The starting design was a 63-residue minibinder, built from two helices and a C-terminal strand, that sat with this strand tucked into a β-sheet of its target, shikimate kinase from a Rhodothermales bacterium. All structures and outcomes here are computational predictions, and none came from an assay.

Target sequence: MASGKSSLGRNVAAELEFGFLDLDRAIEAEAEKTIRDIFREDGEQAFRAAESAALRATSDLHEHVIALGGGTLVAESNMDWALGHGIVVFLDLPEEELVRRLSRSRTRRPLVEAMLKNPGQLERTVAQLLAERRSAYEKAHLTFRPEKTTAPKNARLLVRCLLPLLEKEDRGSPD

Starting binder sequence: MSESRLKRTIRRLAAESSLLARRRYEAKVERLAEQGNPAALQAYERVLARRERRRRRIRIYLV

Modelled complex:
């Protein structure tokens, strides 16, 4: 069963002896409801505000891998904050994985639900979204495209890319 | 034990368990060491060394 961002993040954390946090789970815990319900009941703006606040609350974490929702750093203020407070890695996932993520019931937006009933429209929308994310995430310190292999193997590959960046951070870049 | 061997042991444990499982292991080692178990005393020294390592303010954001 192929793993997504969270499984990759957990394996990277294990390799580095870091902790792991899934920001979406933290958002849901604070709201006491799923992200899908936040969108449905409170609206997108409320979700984005909660997302931005949760992101900034991670400044207290030490030696952590934090998995973010794919749209979390699209807002420039969030990206700029993250670039100043940690190493930003863009996971350039295959389209089929992005489709699966958008279709998850816990995070599924109402617009995605409508597209699931129209063959081909979701795929076109996903391709468009992926192109936008690739453009928005050019600022990331590292772009990683997972290989078709296991999460532990992909994690080892990503850790090799991260080591030079970790050495710079260890030499005392201020937060 | 060399630093390389310690890192391999720790990496193996992390690959085999969740963070919660590691905490359970450390608690078990601590209890056995308090009872005087010689292997556990040696393992507990490694647990204490890990706890003494200064934690760096490093975060990796995966998006």
């Amino acid at each position: 069963m192929a793993s997504g961002k969270s499984s990759l993040g957990r394996n990277v954390a294990a390799e580095l002896e870091f902790g792991f946090l899934d920001l979406d789970r933290a958002i849901e815990a604070e709201a006491e409801k799923t992200i899908r319900d936040i969108f449905r009941e409170d609206g997108e703006q409320a979700f984005r505000a909660a997302e931005s606040a949760a992101l900034r609350a991670t400044s207290d974490l030490h030696e952590h891998v934090i998995a973010l929702g794919g749209g979390t750093l699209v807002a420039e203020s969030n990206m700029d904050w993250a670039l100043g407070h940690g190493i930003v890695v863009f996971l350039d996932l295959p389209e089929e994985e992005l489709v699966r993520r958008l279709s998850r019931s816990r995070t599924r937006r109402p617009l995605v639900e409508a597209m699931l009933k129209n063959p081909g429209q979701l795929e076109r929308t996903v391709a468009q979204l992926l192109a936008e994310r690739r453009s928005a995430y050019e600022k990331a310190h590292l772009t990683f495209r997972p290989e078709k292999t296991t999460a532990p193997k992909n994690a080892r590959l990503l850790v090799r890319c991260l080591l030079p960046l970790l050495e710079k951070e260890d030499r005392g870049s201020p937060d | 034990m060399s630093e390389s061997r310690l890192k391999r042991t720790i990496r193996r444990l992390a690959a085999e368990s969740s963070l919660l499982a590691r905490r359970r292991y450390e608690a078990k080692v601590e209890r056995l060491a308090e009872q005087g178990n010689p292997a556990a005393l040696q393992a507990y020294e490694r647990v204490l060394a890990r706890r003494e390592r200064r934690r760096r303010r490093i975060r990796i954001y995966l998006v």

The binder's strand, I58 to V63, made backbone hydrogen bonds with target E63, H64, I66 and L68 on one side and with target I87, V89 and L91 on the other. Its side chains lay among mostly hydrophobic residues. Just before the strand, binder R50, R53 and R56 formed salt bridges with target E17, E63 and D170.

Trial 1 made R5S and Y25R in the binder's first helix, and predicted binding improved greatly relative to the starting design. Neither old residue had held a steady contact. S5 now hydrogen-bonded to target E30, and R25 to the backbone of target E17. Binder M1 settled against target E30, A31 and A50, while binder R50 lost its bonds to target E17. The pair probably helped seat the helix, though neither edit was tested alone. Both were carried forward as the running best.

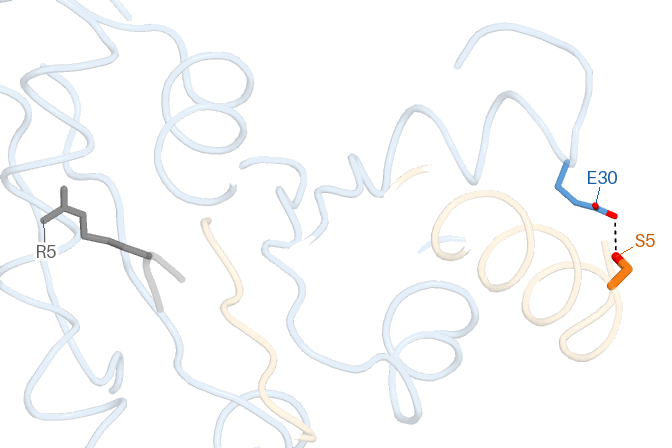
R5S near target E30, with the old binder laid onto the new pose, the old side chain gray, the new one orange and target residues blue. Each close-up shows one of several predicted models, with close polar atoms joined by dashes; some don't hold up in repeat predictions, and the text doesn't count them.

Trial 2 made K7E and V63A, and the variant's predicted grip was far looser than before. In the first helix, E7 touched target A57 as K7 had. At the strand's tip, A63 kept its backbone bonds but no longer reached target L68, G70 or F90, and binder M1 also came away. An underfilled hydrophobic pocket was a plausible cause, although the charge reversal may have contributed. The edits were dropped.

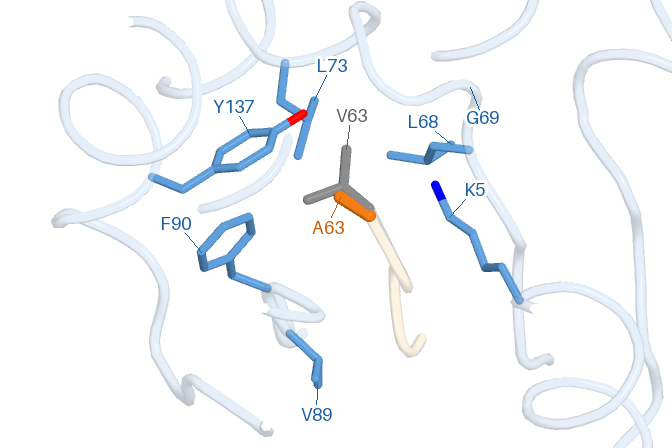
V63A among target L68, L73, F90 and Y137.

Following L6Y and I10V in trial 3, the modelled complex was about equally stable. Both sat in the first helix. Y6 kept the leucine's contacts with target E30, A53 and A54 and added I27 and A50. The smaller V10 traded target A54 for L21. Binder M1 and T9 lost contact with target A50 and E30, respectively, so gains and losses may have cancelled. The running best stayed.

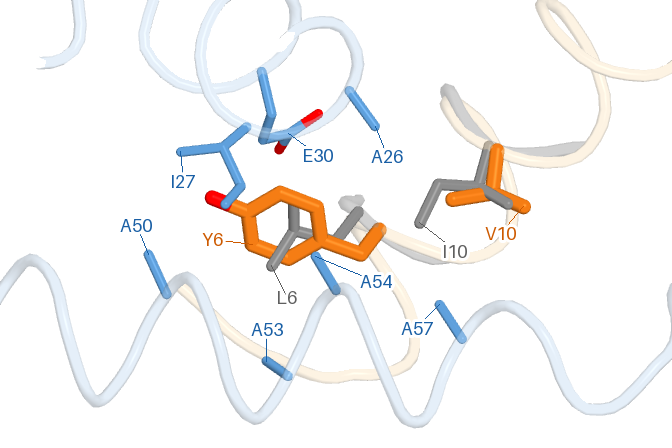
I10V and L6Y with target I27, E30, A50, A54 and A57.

Trial 4 paired L6Y with R57N, and predicted binding weakened relative to the running best. Y6 again spread toward target I27 and A50, as the neighboring binder residues M1, T9 and I10 each lost contact area. In the loop before the strand, N57 stayed against target H62 but lacked the arginine's hydrogen bond to the backbone of target S59. Either edit could have been responsible, and neither was kept.

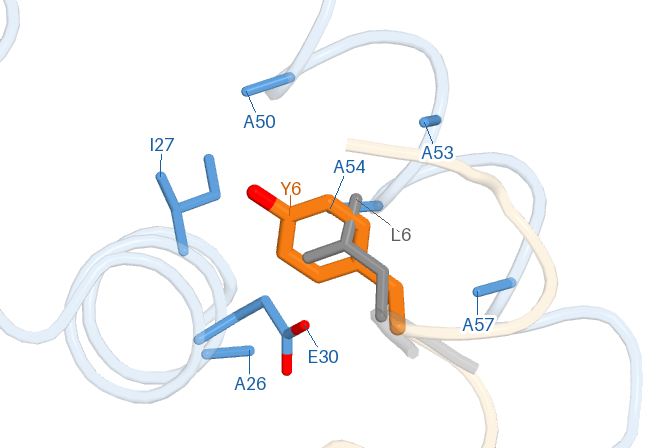
L6Y beside target I27, E30, A50, A53 and A54.

Trial 5 made R54K and R55Q in that loop, and the computed grip was looser than before. R54 had formed a salt bridge with target D175, whereas K54 held nothing steadily despite its matching charge. Q55 kept target H62 and added E63. Binder R25 and K28 also lost bonds to target E17, so the cost may have extended beyond the loop. The pair was discarded.

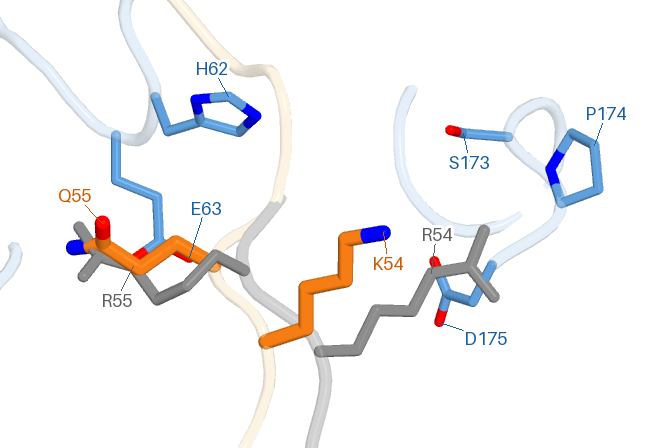
R54K and R55Q near target H62, E63 and D175.

Following R51Y and I60M in trial 6, the complex was predicted to be less stable. In the running best, R51 of the second helix bridged target E17 and E63; the uncharged Y51 lay against target L163 and L166 instead. On the strand, M60 exchanged target F18 and I87 for V12 and V89. The new hydrophobic contacts apparently did not repay what was lost, and the edits were set aside.

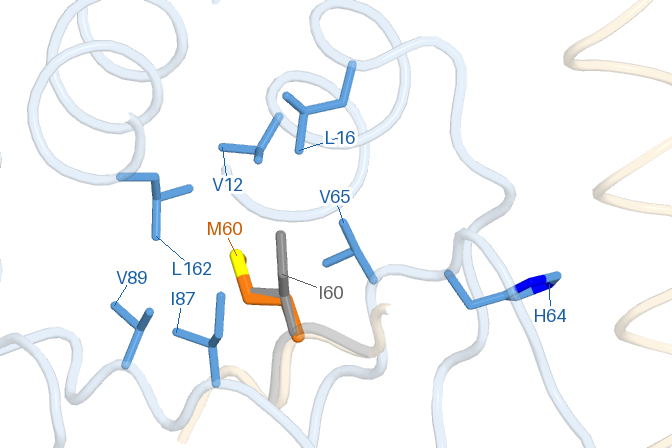
I60M among target V12, V65, I87, V89 and L162.

Trial 7 made I10L and L62I, and predicted binding fell sharply relative to the running best. On the first helix, L10 gained target L21 but lost A54 and L61. On the strand, I62 kept its backbone bonds and traded target V89 for L91. Binder Y44 and R51 lost contacts with target E17. Both swaps preserved size and hydrophobicity, which suggested that branching mattered at one or both sites. Neither was retained.

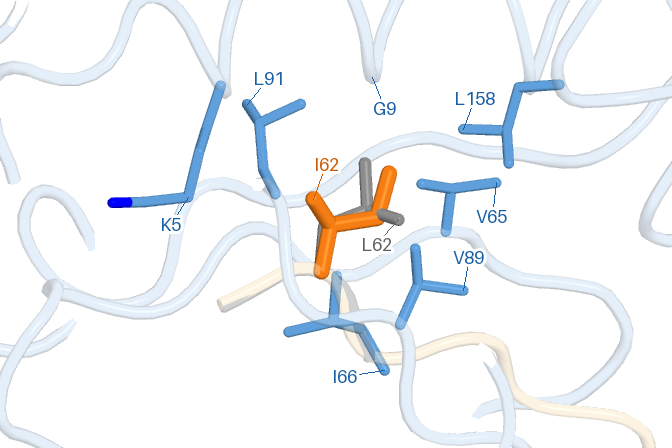
L62I with target K5, V65, V89 and L91.

Trial 8 made R11K and A14Y in the first helix, and the modelled grip was much looser. R11 had formed a salt bridge with target D60, and A14 had nestled against target L61 and H64. Neither replacement held a steady contact, and binder I10 and S17 lost contacts too. A tyrosine in the space of an alanine may have pushed the helix away. The running best was unchanged.

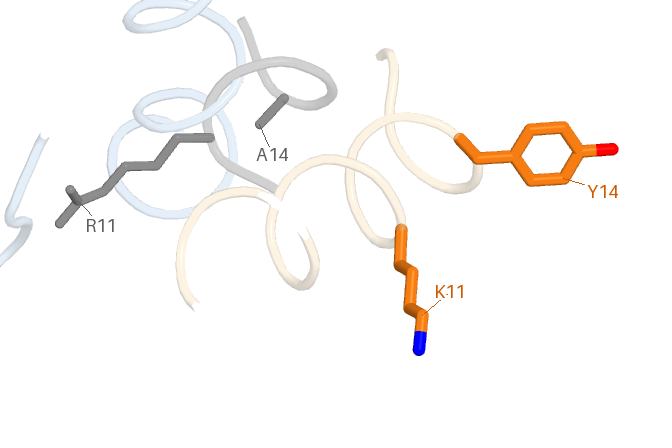
A14Y and R11K, with the old binder laid onto the new pose and no target residue close enough to draw.

Following R57T and Y61T in trial 9, the computed complex was far less stable. The binder could no longer be placed reliably, so there were no new contacts to read. Loop residue R57 had bonded to target S59. Strand residue Y61 had filled the space among target L55, I66, L68 and W81 while hydrogen-bonding to target T58, a role for which threonine was probably too short. Both edits were dropped.

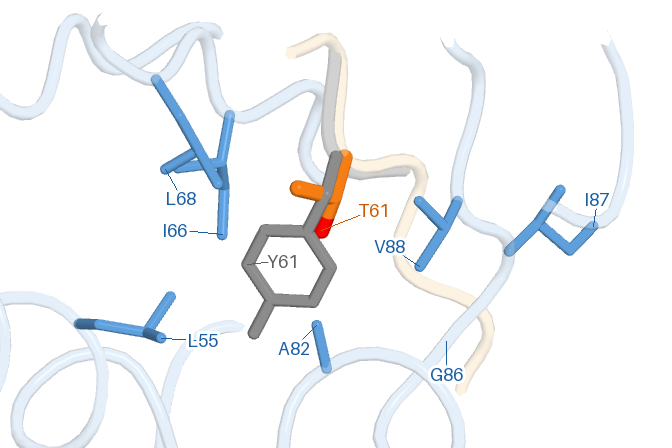
Y61T near target L55, I66, L68 and G86.

Trial 10 made I10M and R57Y, and predicted binding was much weakened relative to the running best. In the first helix, M10 kept all the isoleucine's partners and added target L21 and A26. In the loop, Y57 touched target H62 without bonding to S59. Binder T9, K28 and R54 lost their holds on target E30, E17 and D175, respectively. The local contacts did not explain so large a drop, and the pair was not kept.

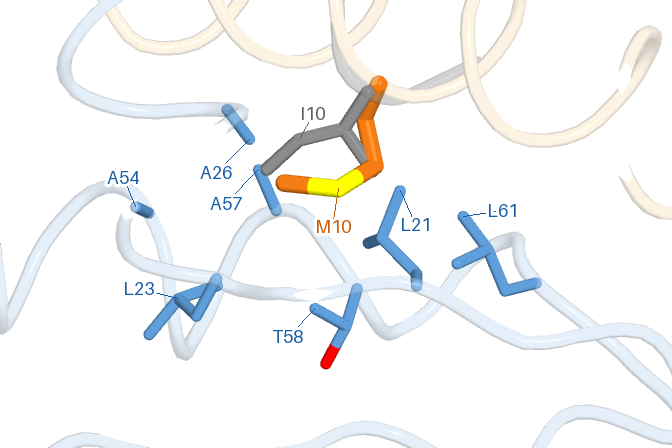
I10M among target L21, A26, A54, A57, T58 and L61.

Trial 11 made R54M and R59F, and the predicted grip was far looser than before. No dependable binding pose emerged. Methionine could not replace the loop's salt bridge to target D175. On the strand, phenylalanine could not reproduce R59's hydrogen bonds to the backbones of target S59, L61 and H85, and its rigid ring may have crowded the site. The edits were discarded.

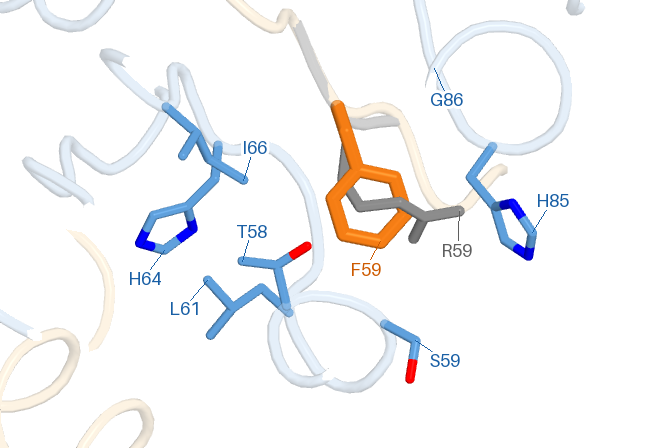
R59F near target S59, L61, I66 and H85.

Following Y44V and R57L in trial 12, the modelled complex was about as stable as the running best. In the second helix, V44 gave up the tyrosine's hydrogen bond to target E17. In the loop, L57 lost the bond to target S59 but touched D60 as well as H62. New salt bridges, from binder R25 to target E17 and binder R50 to target E63, may have compensated. Neither edit was adopted.

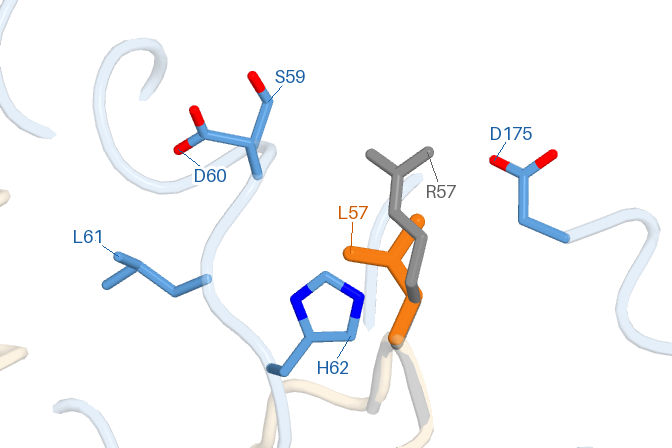
R57L beside target S59, D60 and H62.

Trial 13 made R55L and R59A, and predicted binding was essentially unchanged. In the loop, L55 touched target H62 as the arginine had. On the strand, A59 lost every side-chain contact and kept only its backbone pairing with target I87. R59's hydrogen bonds therefore looked dispensable, which pointed to the ring's bulk or to R54M as the trouble in trial 11. The running best stayed.

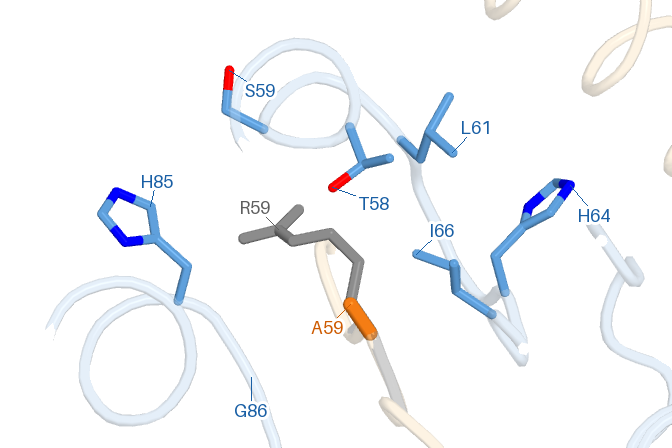
R59A near target S59, L61, I66 and H85.

Trial 14 made S17D and R25E in the first helix, and the computed grip was far looser. The binder had no reliable placement. S17 had hydrogen-bonded to the backbone of target F20, and R25 to that of target E17. Carboxylates are poor hydrogen-bond donors, and target E17 may also have repelled the added negative charge. Both edits were dropped.

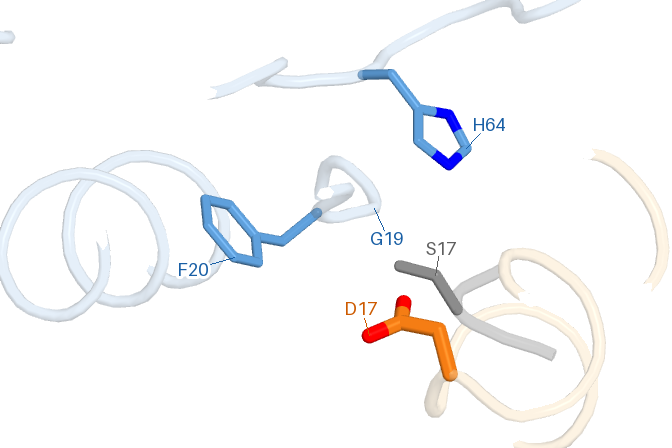
S17D beside target G19, F20 and H64.

Following I10L and R54E in trial 15, the predicted complex was much less stable. Its geometry was too uncertain to assign contacts. Leucine again replaced the helix isoleucine that had fitted against target A54, A57, T58 and L61, and glutamate put a negative charge where the loop had paired with target D175. Poor fit and repulsion were both plausible, and neither edit was kept.

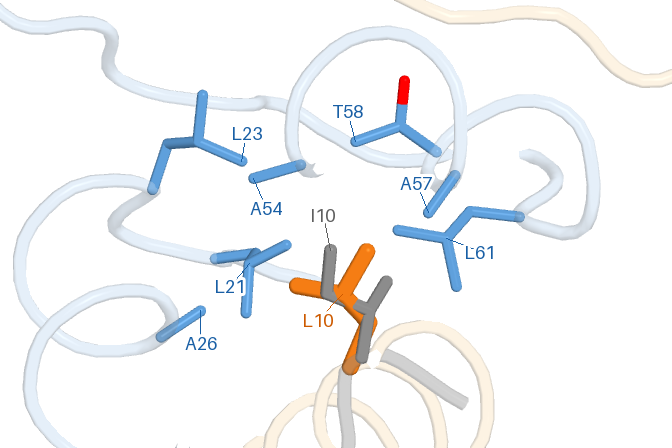
I10L among target L21, A54, A57, T58 and L61.

Trial 16 made R56K and Y61R, and predicted binding weakened greatly relative to the running best. No trustworthy pose was found. Loop residue R56 had bridged target E63 and D170, which lysine might do less well. On the strand, R61 brought a charge into the tyrosine's largely hydrophobic pocket, probably at a high cost. The pair was set aside.

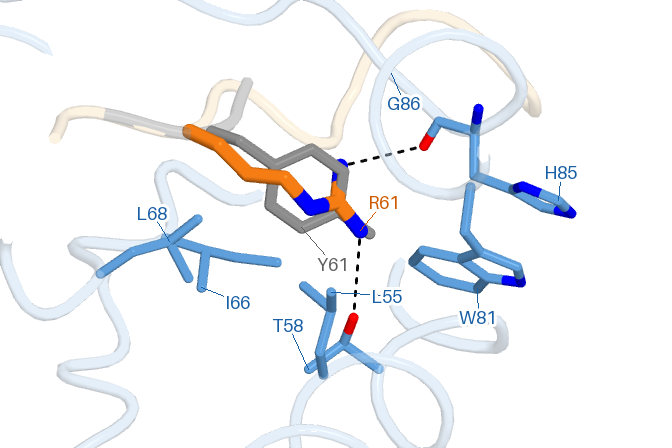
Y61R among target L55, T58, I66, L68 and W81.

Trial 17 made R55P and R57N in the loop, and the variant's predicted grip was tighter than before. Both new residues touched target H62, as the arginines had. The bond to target S59 disappeared, as did binder I10's contact with target T58, so the contacts did not explain the gain. Proline may have stiffened the loop leading into the strand, but it was not tested alone. Both edits were carried into the new running best.

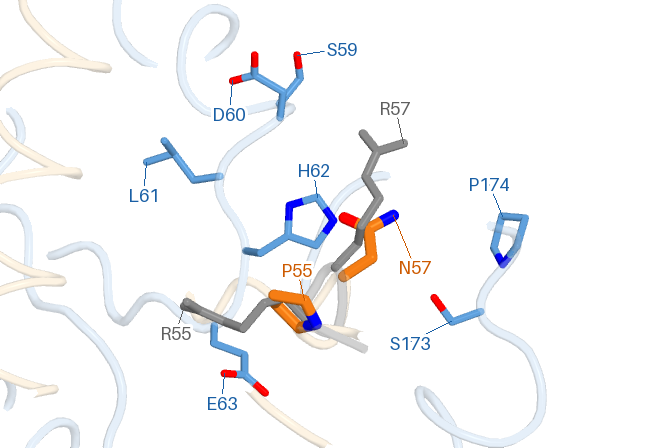
R55P and R57N near target S59, H62 and E63.

Following L6Y and A27E in trial 18, the modelled complex was less stable than that new running best. In the first helix, Y6 again added target I27 and A50, while position 27 made no steady contact before or after. Binder M1 lost target A50, as it had in every L6Y variant, suggesting competition for that spot. Binder Y44 also left target E17. The edits were dropped.

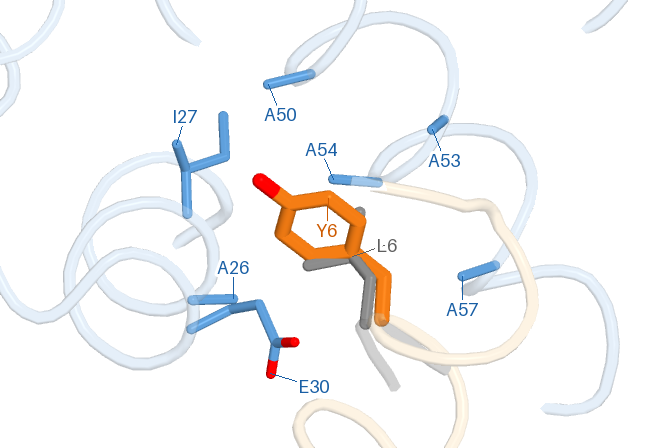
L6Y with target I27, E30, A50, A53 and A54.

The best design overall came from trial 17. It carried R5S, Y25R, R55P and R57N, had a confidently modelled interface, and was predicted to bind far better than the start.

Final binder sequence: MSESSLKRTIRRLAAESSLLARRRREAKVERLAEQGNPAALQAYERVLARRERRPRNIRIYLV

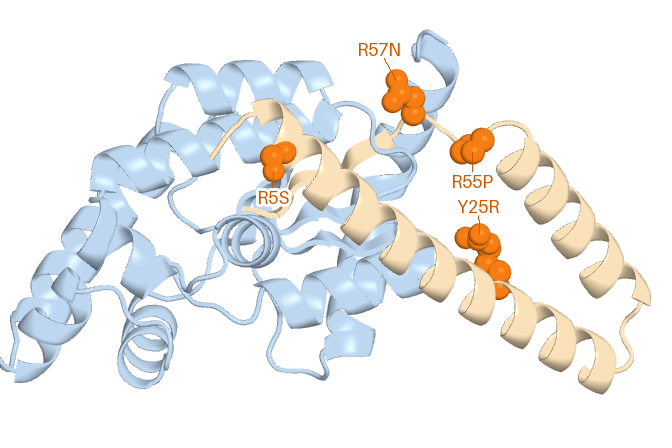
The final complex, with the target pale blue, the binder pale orange and side chains that differ from the start as orange spheres.

Taken together, and with the caveat that every edit came in a pair, the predictions favored a binder strand paired into the target's sheet and anchored by the hydrophobic side chains of I58, I60, Y61, L62 and V63. Binder position 61 appeared to need a large aromatic residue, and 63 more than an alanine, while 59 tolerated alanine. On the binder's first helix, the predictions favored leucine at 6, a β-branched residue at 10, a small one at 14, and serines at 5 and 17 to bond with target E30 and the F20 backbone.

Around this core, the favored designs kept binder arginines at 11, 25, 51 and 56, facing target D60, E17, E63 and D170. Every variant that replaced binder R54 also fared worse, although that residue held no steady contact in the final model. Binder positions 55 and 57 did not need a positive charge and did best as proline and asparagine together. The changes to avoid, by these predictions, were acidic residues near the target's carboxylates, bulky rings at binder positions 14 and 59, leucine or methionine at 10, and a short or charged side chain at 61.